# Recognizing a helix-flanked loop on FliT with a nanobody

A short loop between helices offers a binder little to enclose. At this site on FliT, a flagellar biosynthesis protein from Oxalobacteraceae, alanine and glycine leave backbone exposed among charged and nonpolar side chains. A partner that strips water from such a surface must offer suitable contacts in return.

Target sequence: MTPQLELMECYEQIAPLTGRMLERARAGDWDALVILGQQFRSFVERLKGIELPAPLEPSQLMRKHNLLSRILADDAEIRDIVAPELAQLSSLLGNMHRQQHLNHAYGQ

Starting nanobody: EVQLVESGGGVVQPGGSLRLSCVASRIIVSSNRMAWYRQTPGNQRDWLATILPDGRTNYADSVKGRFTVSRDNAKNTVYLQMNSLRPEDTALYYCRDISKDYWGQGTLVTVSS

The predicted pose of the binder on its target:
Amino acid sequence: MTPQLELMECYEQIAPLTGRMLERARAGDWDALVILGQQFRSFVERLKGIELPAPLEPSQLMRKHNLLSRILADDAEIRDIVAPELAQLSSLLGNMHRQQHLNHAYGQ
Amino acid sequence: EVQLVESGGGVVQPGGSLRLSCVASRIIVSSNRMAWYRQTPGNQRDWLATILPDGRTNYADSVKGRFTVSRDNAKNTVYLQMNSLRPEDTALYYCRDISKDYWGQGTLVTVSS
Repeated sequence: MTPQLELMECYEQIAPLTGRMLERARAGDWDALVILGQQFRSFVERLKGIELPAPLEPSQLMRKHNLLSRILADDAEIRDIVAPELAQLSSLLGNMHRQQHLNHAYGQ
Repeated sequence: EVQLVESGGGVVQPGGSLRLSCVASRIIVSSNRMAWYRQTPGNQRDWLATILPDGRTNYADSVKGRFTVSRDNAKNTVYLQMNSLRPEDTALYYCRDISKDYWGQGTLVTVSS
């Protein structure tokens, strides 16, 4: 598989995954959200390891932009939903880890 | 030992209304995250609505504005008020205690002329 196709496959998998994550967040199903978050992190780590030898084709760039827009919108809404529940949540995308709460906003 | 018993399903015409009930035993519905789901043949269960212990509610886009989740703590019961029903709302409806991951047996809703 070429690096360009491997990168696009990752985005094609991540976008529906963030949709399922958003549904779990809206439902209040934190345990299922954590499980999906682990899968999300795995794809992001795979993406970070891909180096492109040449630019994406114009159609791939357009598709990537559309997928990324969906991913970022889902991520923003997930964060808004889970922020009030921070004291009871385990880390979800690496951004809500318990140690991050020690930035003095959540401490005693 | 936990039991969730749904009731109130039936046959209703399009545009009609139904109120589903979920009576719980051996849990306290006001202490747990309680939700409604539905399932059509050949598909996974779809989340519809949640009521949190503090009373906040959330809804799937497909039912927002038409369905309302509520509870009666004295009766240990969760409700789903379904208005403006459509044929695509035909499904088996489940109550779930998300906090304990228990499901009811379901109640059938058929929306048909």

Everything said here about binding, structures and outcomes alike, comes from computational prediction rather than measurement. Residues are numbered sequentially along each chain, not by an antibody scheme.

At the start, binder Asn58, Thr50 and Arg33 hydrogen-bond to the backbone of target Arg26, Ala27 and Gly28, respectively. Binder Trp47 lies against target Arg26 and Ala27, and binder Ile98 against target Asp29. Salt bridges link binder Arg56, Asp61 and Arg96 to target Glu85, Arg26 and Asp29, in that order. Each mutant is compared with the parent, the best design so far, which is replaced only where stated.

## p.Thr50Ile + p.Arg56His

With these two CDR2 changes, the nanobody is expected to be a much weaker binder. In the parent, Thr50 bonds to the backbone of target Ala27 and Arg56 pairs with target Glu85. The mutant has no reliably predicted pose, and either change could be responsible.

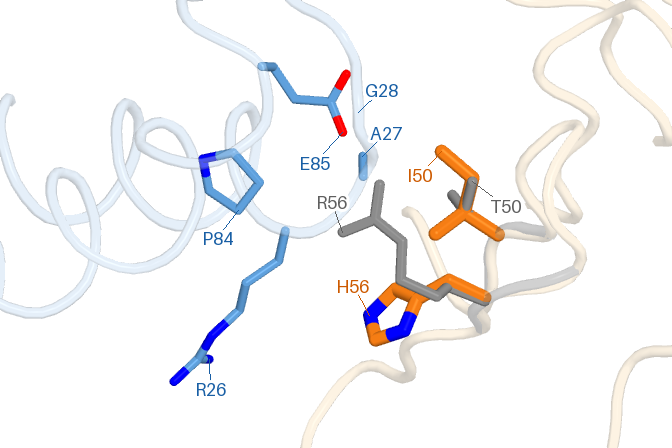
p.Thr50Ile + p.Arg56His overlaid on the parent's pose, with old side chains gray, new ones orange, and target Arg26, Ala27, Gly28, Pro84 and Glu85 blue. Throughout, dashed lines are the polar contacts of just the one model drawn; the text counts only contacts that most of the models share.

## p.Thr50Ile

Isoleucine alone is also expected to give a far weaker binder. It keeps threonine's branched shape but is larger and lacks the hydroxyl, which probably costs the hydrogen bond to target Ala27.

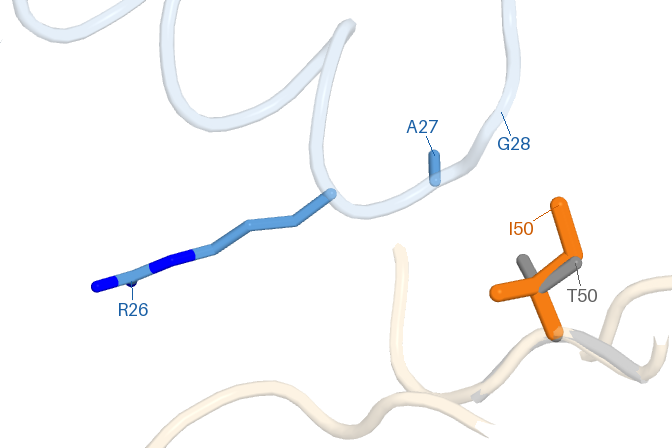
p.Thr50Ile overlaid on the parent's pose beside target Arg26, Ala27 and Gly28.

## p.Thr50Ala

A much weaker binder is expected with alanine too. So small a residue should not crowd target Ala27, which points to the missing hydroxyl or lost packing as the cause.

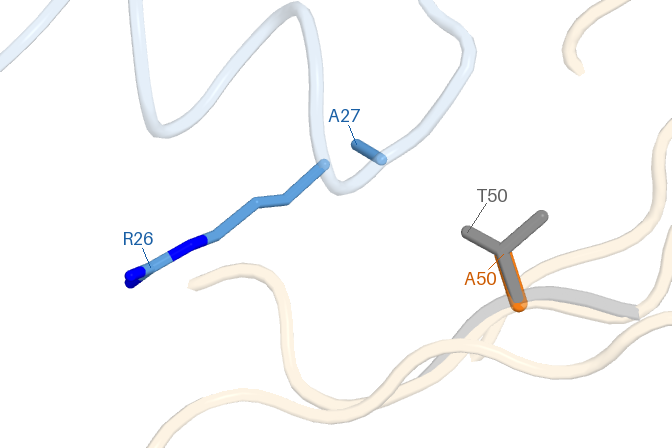
p.Thr50Ala superimposed on the parent's pose near target Arg26 and Ala27.

## p.Ser31Glu

Glutamate at this CDR1 position leaves predicted binding about the same. Neither side chain contacts the target consistently, and serine stays.

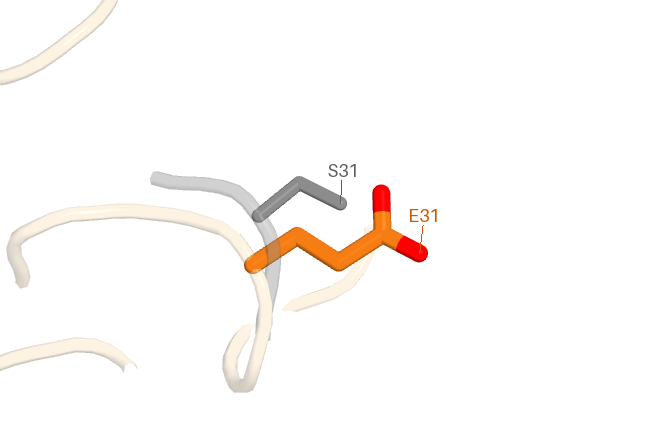
p.Ser31Glu, with no target residue near enough to draw.

## p.Asn58Gln

Lengthening this CDR2 amide is expected to make a far weaker binder. Asn58 rests against target Arg26 and bonds to its backbone. An extra methylene may push the amide out of register, although the mutant cannot be placed reliably enough to tell.

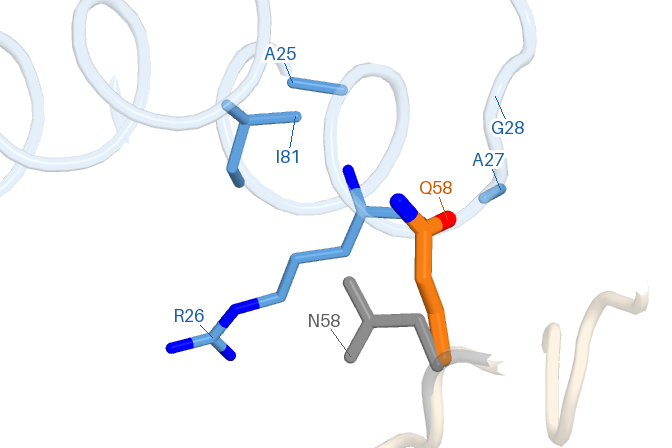
p.Asn58Gln overlaid on the parent's pose with target Ala25 to Gly28 and Ile81.

## p.Arg33Val + p.Ile98His

This mutant, changed in CDR1 and CDR3, is expected to be a much weaker binder. The parent's Arg33 bonds to the backbone of target Gly28 and leans on target Trp30, while its Ile98 meets target Asp29. No dependable pose emerges, and this result alone cannot apportion the loss.

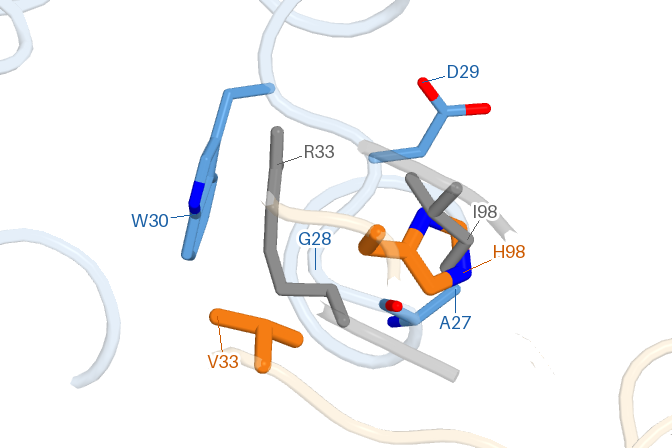
p.Arg33Val + p.Ile98His beside target Ala27, Gly28, Asp29 and Trp30.

## p.Arg33Val

Valine by itself is expected to yield a far weaker binder, enough to account for the double mutant's result. Short and nonpolar, its side chain cannot hydrogen-bond to target Gly28 and probably falls short of Trp30.

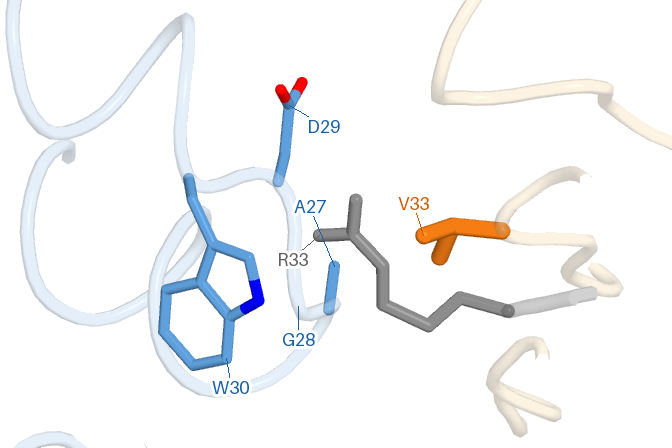
p.Arg33Val with target Ala27 to Trp30.

## p.Lys100Tyr

Tyrosine at this CDR3 position is expected to make the binder neither stronger nor weaker. Like lysine, it forms no lasting target contact, and the change is not kept.

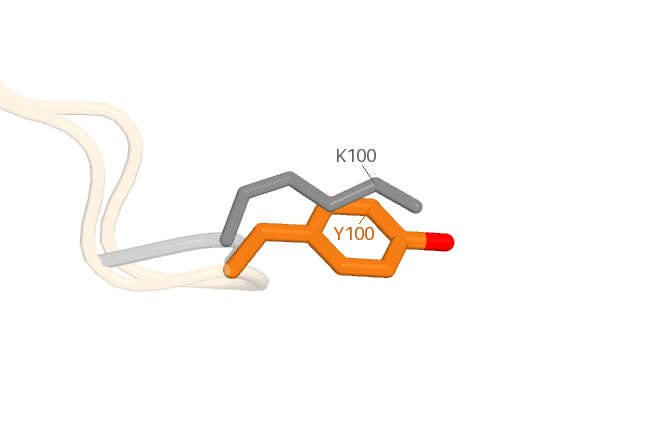
p.Lys100Tyr, with no target residue within drawing distance.

## p.Ile98Arg

The arginine mutant is expected to be a much weaker binder. Ile98 touches target Asp29, so a positive charge might seem complementary, yet no clear binding mode is predicted. Arginine may be too long for this spot, or unfavorable near binder Arg96.

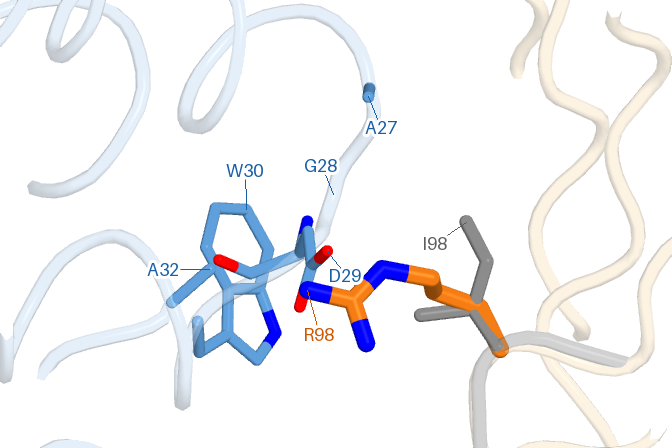
p.Ile98Arg overlaid on the parent's pose near target Ala27 to Trp30 and Ala32.

## p.Arg33Gln

Glutamine in place of Arg33 is expected to leave a far weaker binder. It can donate hydrogen bonds, but apparently cannot substitute for the longer, charged arginine at target Gly28 and Trp30.

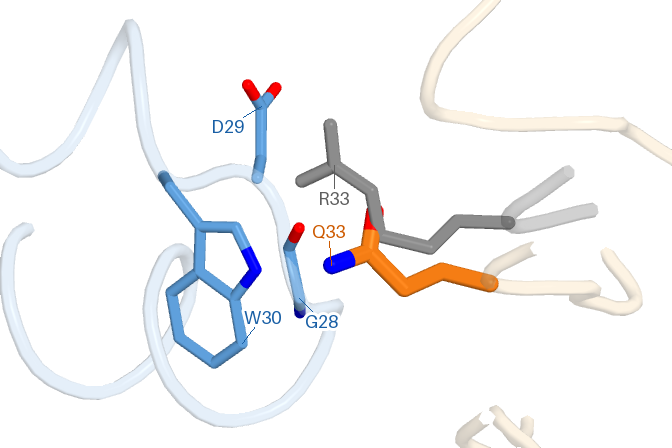
p.Arg33Gln beside target Gly28, Asp29 and Trp30.

## p.Arg56Lys + p.Asn58Asp

A much weaker binder is expected from this CDR2 pair. Lysine retains the charge facing target Glu85 but not arginine's geometry. Aspartate lacks the amide donor that may bond to the backbone of target Arg26. The mutant's pose is uncertain, and neither change is isolated.

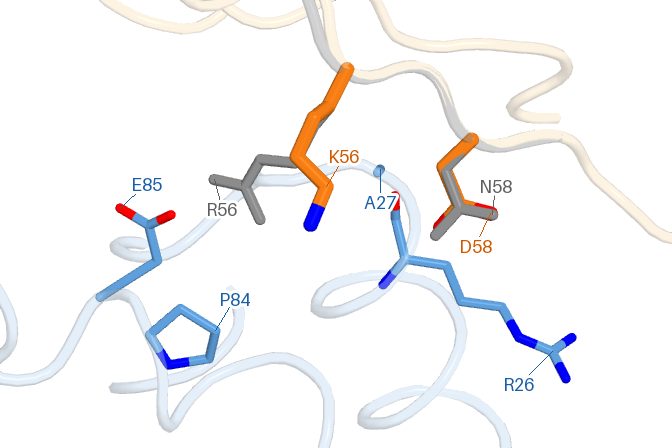
p.Arg56Lys + p.Asn58Asp superimposed on the parent's pose with target Arg26, Ala27, Pro84 and Glu85.

## p.Thr50Asn

With asparagine at position 50, the nanobody is again expected to be a far weaker binder. Polarity alone seems insufficient. Taken with isoleucine and alanine, this suggests that target Ala27 suits threonine's particular combination of a short-reaching hydroxyl and compact packing.

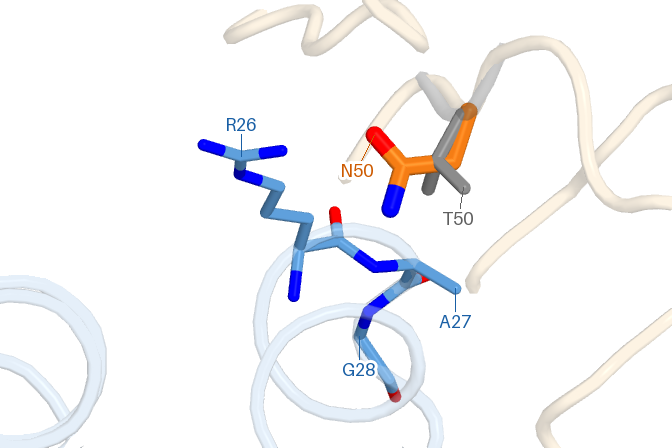
p.Thr50Asn overlaid on the parent's pose beside target Arg26, Ala27 and Gly28.

## p.Ile98His

Histidine at position 98, with Arg33 intact, is expected to give a stronger binder, and this mutant becomes the parent. Where isoleucine meets only target Asp29, the flat imidazole also covers Gly28, plausibly fitting the loop more closely.

Elsewhere, binder Arg33 gains packing against target Gly28, and framework Tyr37 hydrogen-bonds to target Arg24. The predicted gain comes even though binder Asp61 and Arg96 lose their salt bridges and binder Asp54 approaches the like-charged target Glu85.

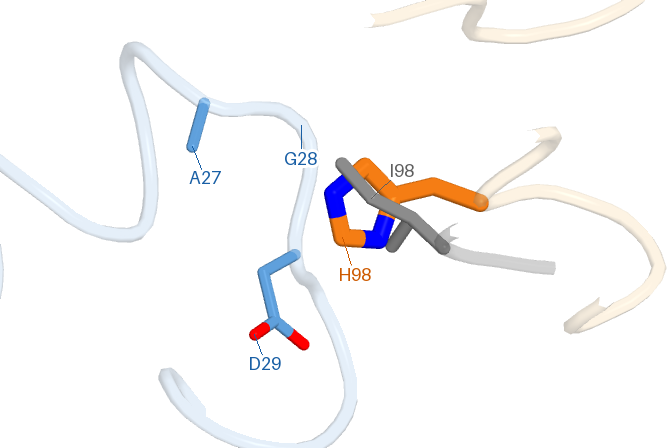
p.Ile98His with target Ala27, Gly28 and Asp29.

## p.Arg33Asp

Reversing the charge at position 33 is expected to produce a much weaker binder. Aspartate is ill equipped to reproduce arginine's contacts with target Gly28 and Trp30. Repulsion from target Asp29 may contribute, but neutral replacements also fare badly, so losing arginine is the simpler explanation.

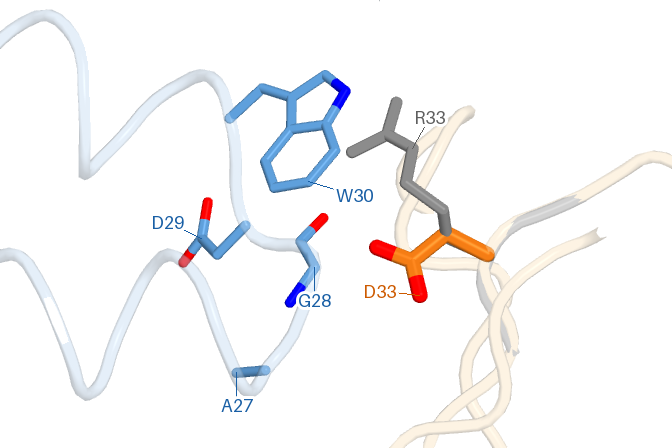
p.Arg33Asp overlaid on the parent's pose near target Ala27 to Trp30.

## p.Leu52Ile

This exchange of isomers in CDR2 is expected to make a far weaker binder. Leu52 only grazes target Gly28 and Ile81, and the mutant has no trustworthy pose, so the contacts do not explain a loss this large.

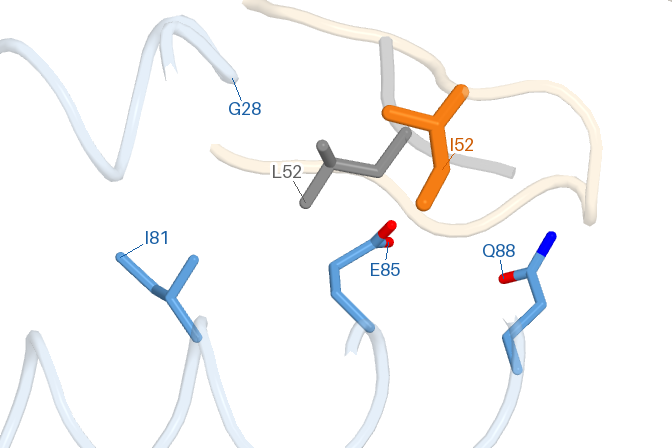
p.Leu52Ile beside target Gly28, Ile81, Glu85 and Gln88.

## p.Asn58Tyr

The tyrosine mutant is expected to be a stronger binder and is carried forward. It gives up the backbone hydrogen bond to target Arg26 but still lies against that residue, and it now reaches target Ile81. The ring's broad surface probably repays the lost bond in a way that glutamine could not.

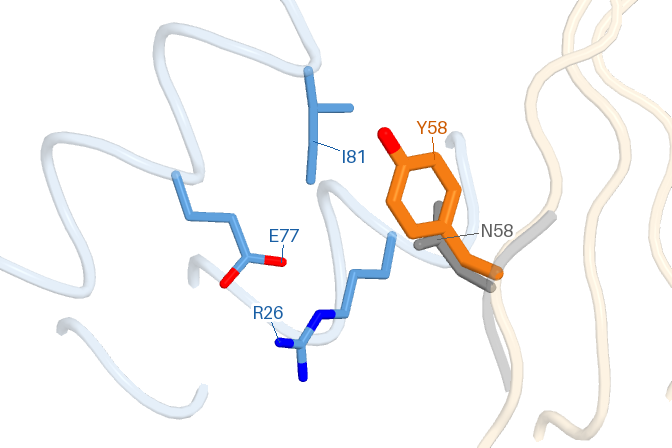
p.Asn58Tyr with target Arg26, Glu77 and Ile81.

## p.Leu52Tyr + p.Pro53Thr

Together, these adjacent CDR2 changes are expected to give a stronger binder, and both enter the parent. Where leucine makes glancing contact, Tyr52 nestles against target Gly28, Trp30, Ile81 and Glu85, and hydrogen-bonds to Trp30 and the Ala25 backbone. Thr53 keeps proline's contact with target Glu85 and adds a hydrogen bond to it.

Binder Arg33 also gains packing and a salt bridge with target Glu85, while binder Arg56 trades a backbone bond at target Asp80 for contact with Pro84. Both new hydroxyls appear to find partners, so neither change can take sole credit.

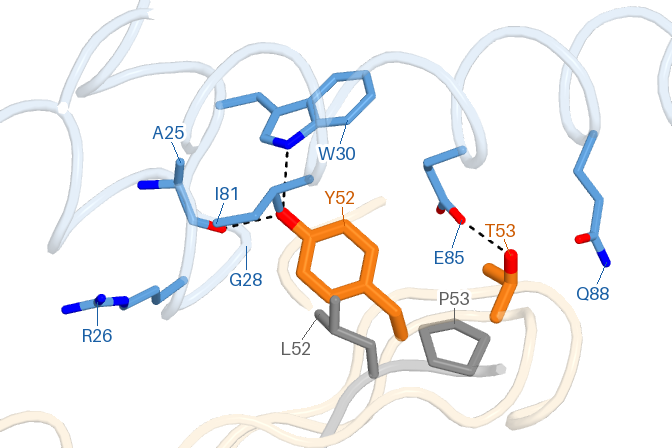
p.Leu52Tyr + p.Pro53Thr among target Ala25, Arg26, Gly28, Trp30, Ile81, Glu85 and Gln88.

## p.Tyr52Gly

Removing the side chain at position 52 is expected to leave a weaker binder, so tyrosine stays. Glycine merely brushes target Glu85, forfeiting tyrosine's packing and hydrogen bonds. Binder Arg33 loses its salt bridge to that glutamate, and binder Asp54 again comes close to it. Binder Arg56 shifts from target Pro84 to a backbone bond and salt bridge with Asp80, apparently too little compensation. Tyr52 thus seems to contribute even with Thr53 present.

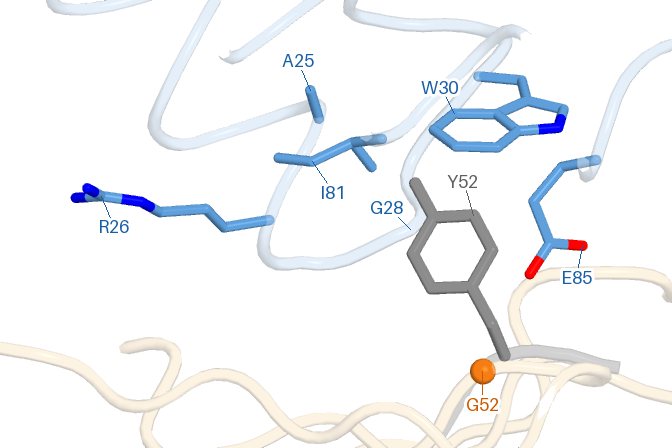
p.Tyr52Gly with target Ala25, Arg26, Gly28, Trp30, Ile81 and Glu85.

## p.Leu52Tyr + p.Pro53Thr + p.Asn58Tyr + p.Ile98His

The best design overall carries these four changes. It is expected to be a much stronger binder than the starting nanobody, and its interface is predicted with confidence.

Final sequence: EVQLVESGGGVVQPGGSLRLSCVASRIIVSSNRMAWYRQTPGNQRDWLATIYTDGRTYYADSVKGRFTVSRDNAKNTVYLQMNSLRPEDTALYYCRDHSKDYWGQGTLVTVSS

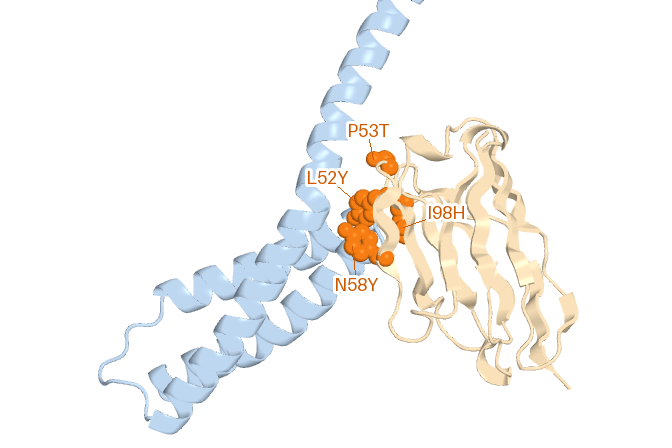
The whole final complex, with the target pale blue, the binder pale orange and the side chains that differ from the start as orange spheres.

## What this site asks of a binder

The predictions favor hydrogen bonds to the target's backbone around the loop, backed by close packing. Binder Arg33 serves target Gly28, Trp30 and Glu85, and binder Thr50 serves target Ala27. Neither tolerates any replacement tried.

Around them, flat rings are favored: Tyr52 between target Trp30 and Ile81, Tyr58 across target Arg26 and Ile81, and His98 over target Gly28 and Asp29. Thr53 offers a hydroxyl to target Glu85, and Arg56 lies along target Ile81 and Pro84, though neither is tested alone. Binder Tyr37 and Trp47 add framework contacts, while binder Asp101 remains near target Asp31, an untested like-charge pairing.

The predictions argue against shortening Arg33, replacing Thr50, or placing isoleucine at binder position 52, glutamine at 58 or arginine at 98. The changes at binder positions 31 and 100, which lack steady target contacts, make little difference. Chemical similarity and simple charge matching are poor guides here, and modelled binding appears to depend more on each side chain's shape and reach.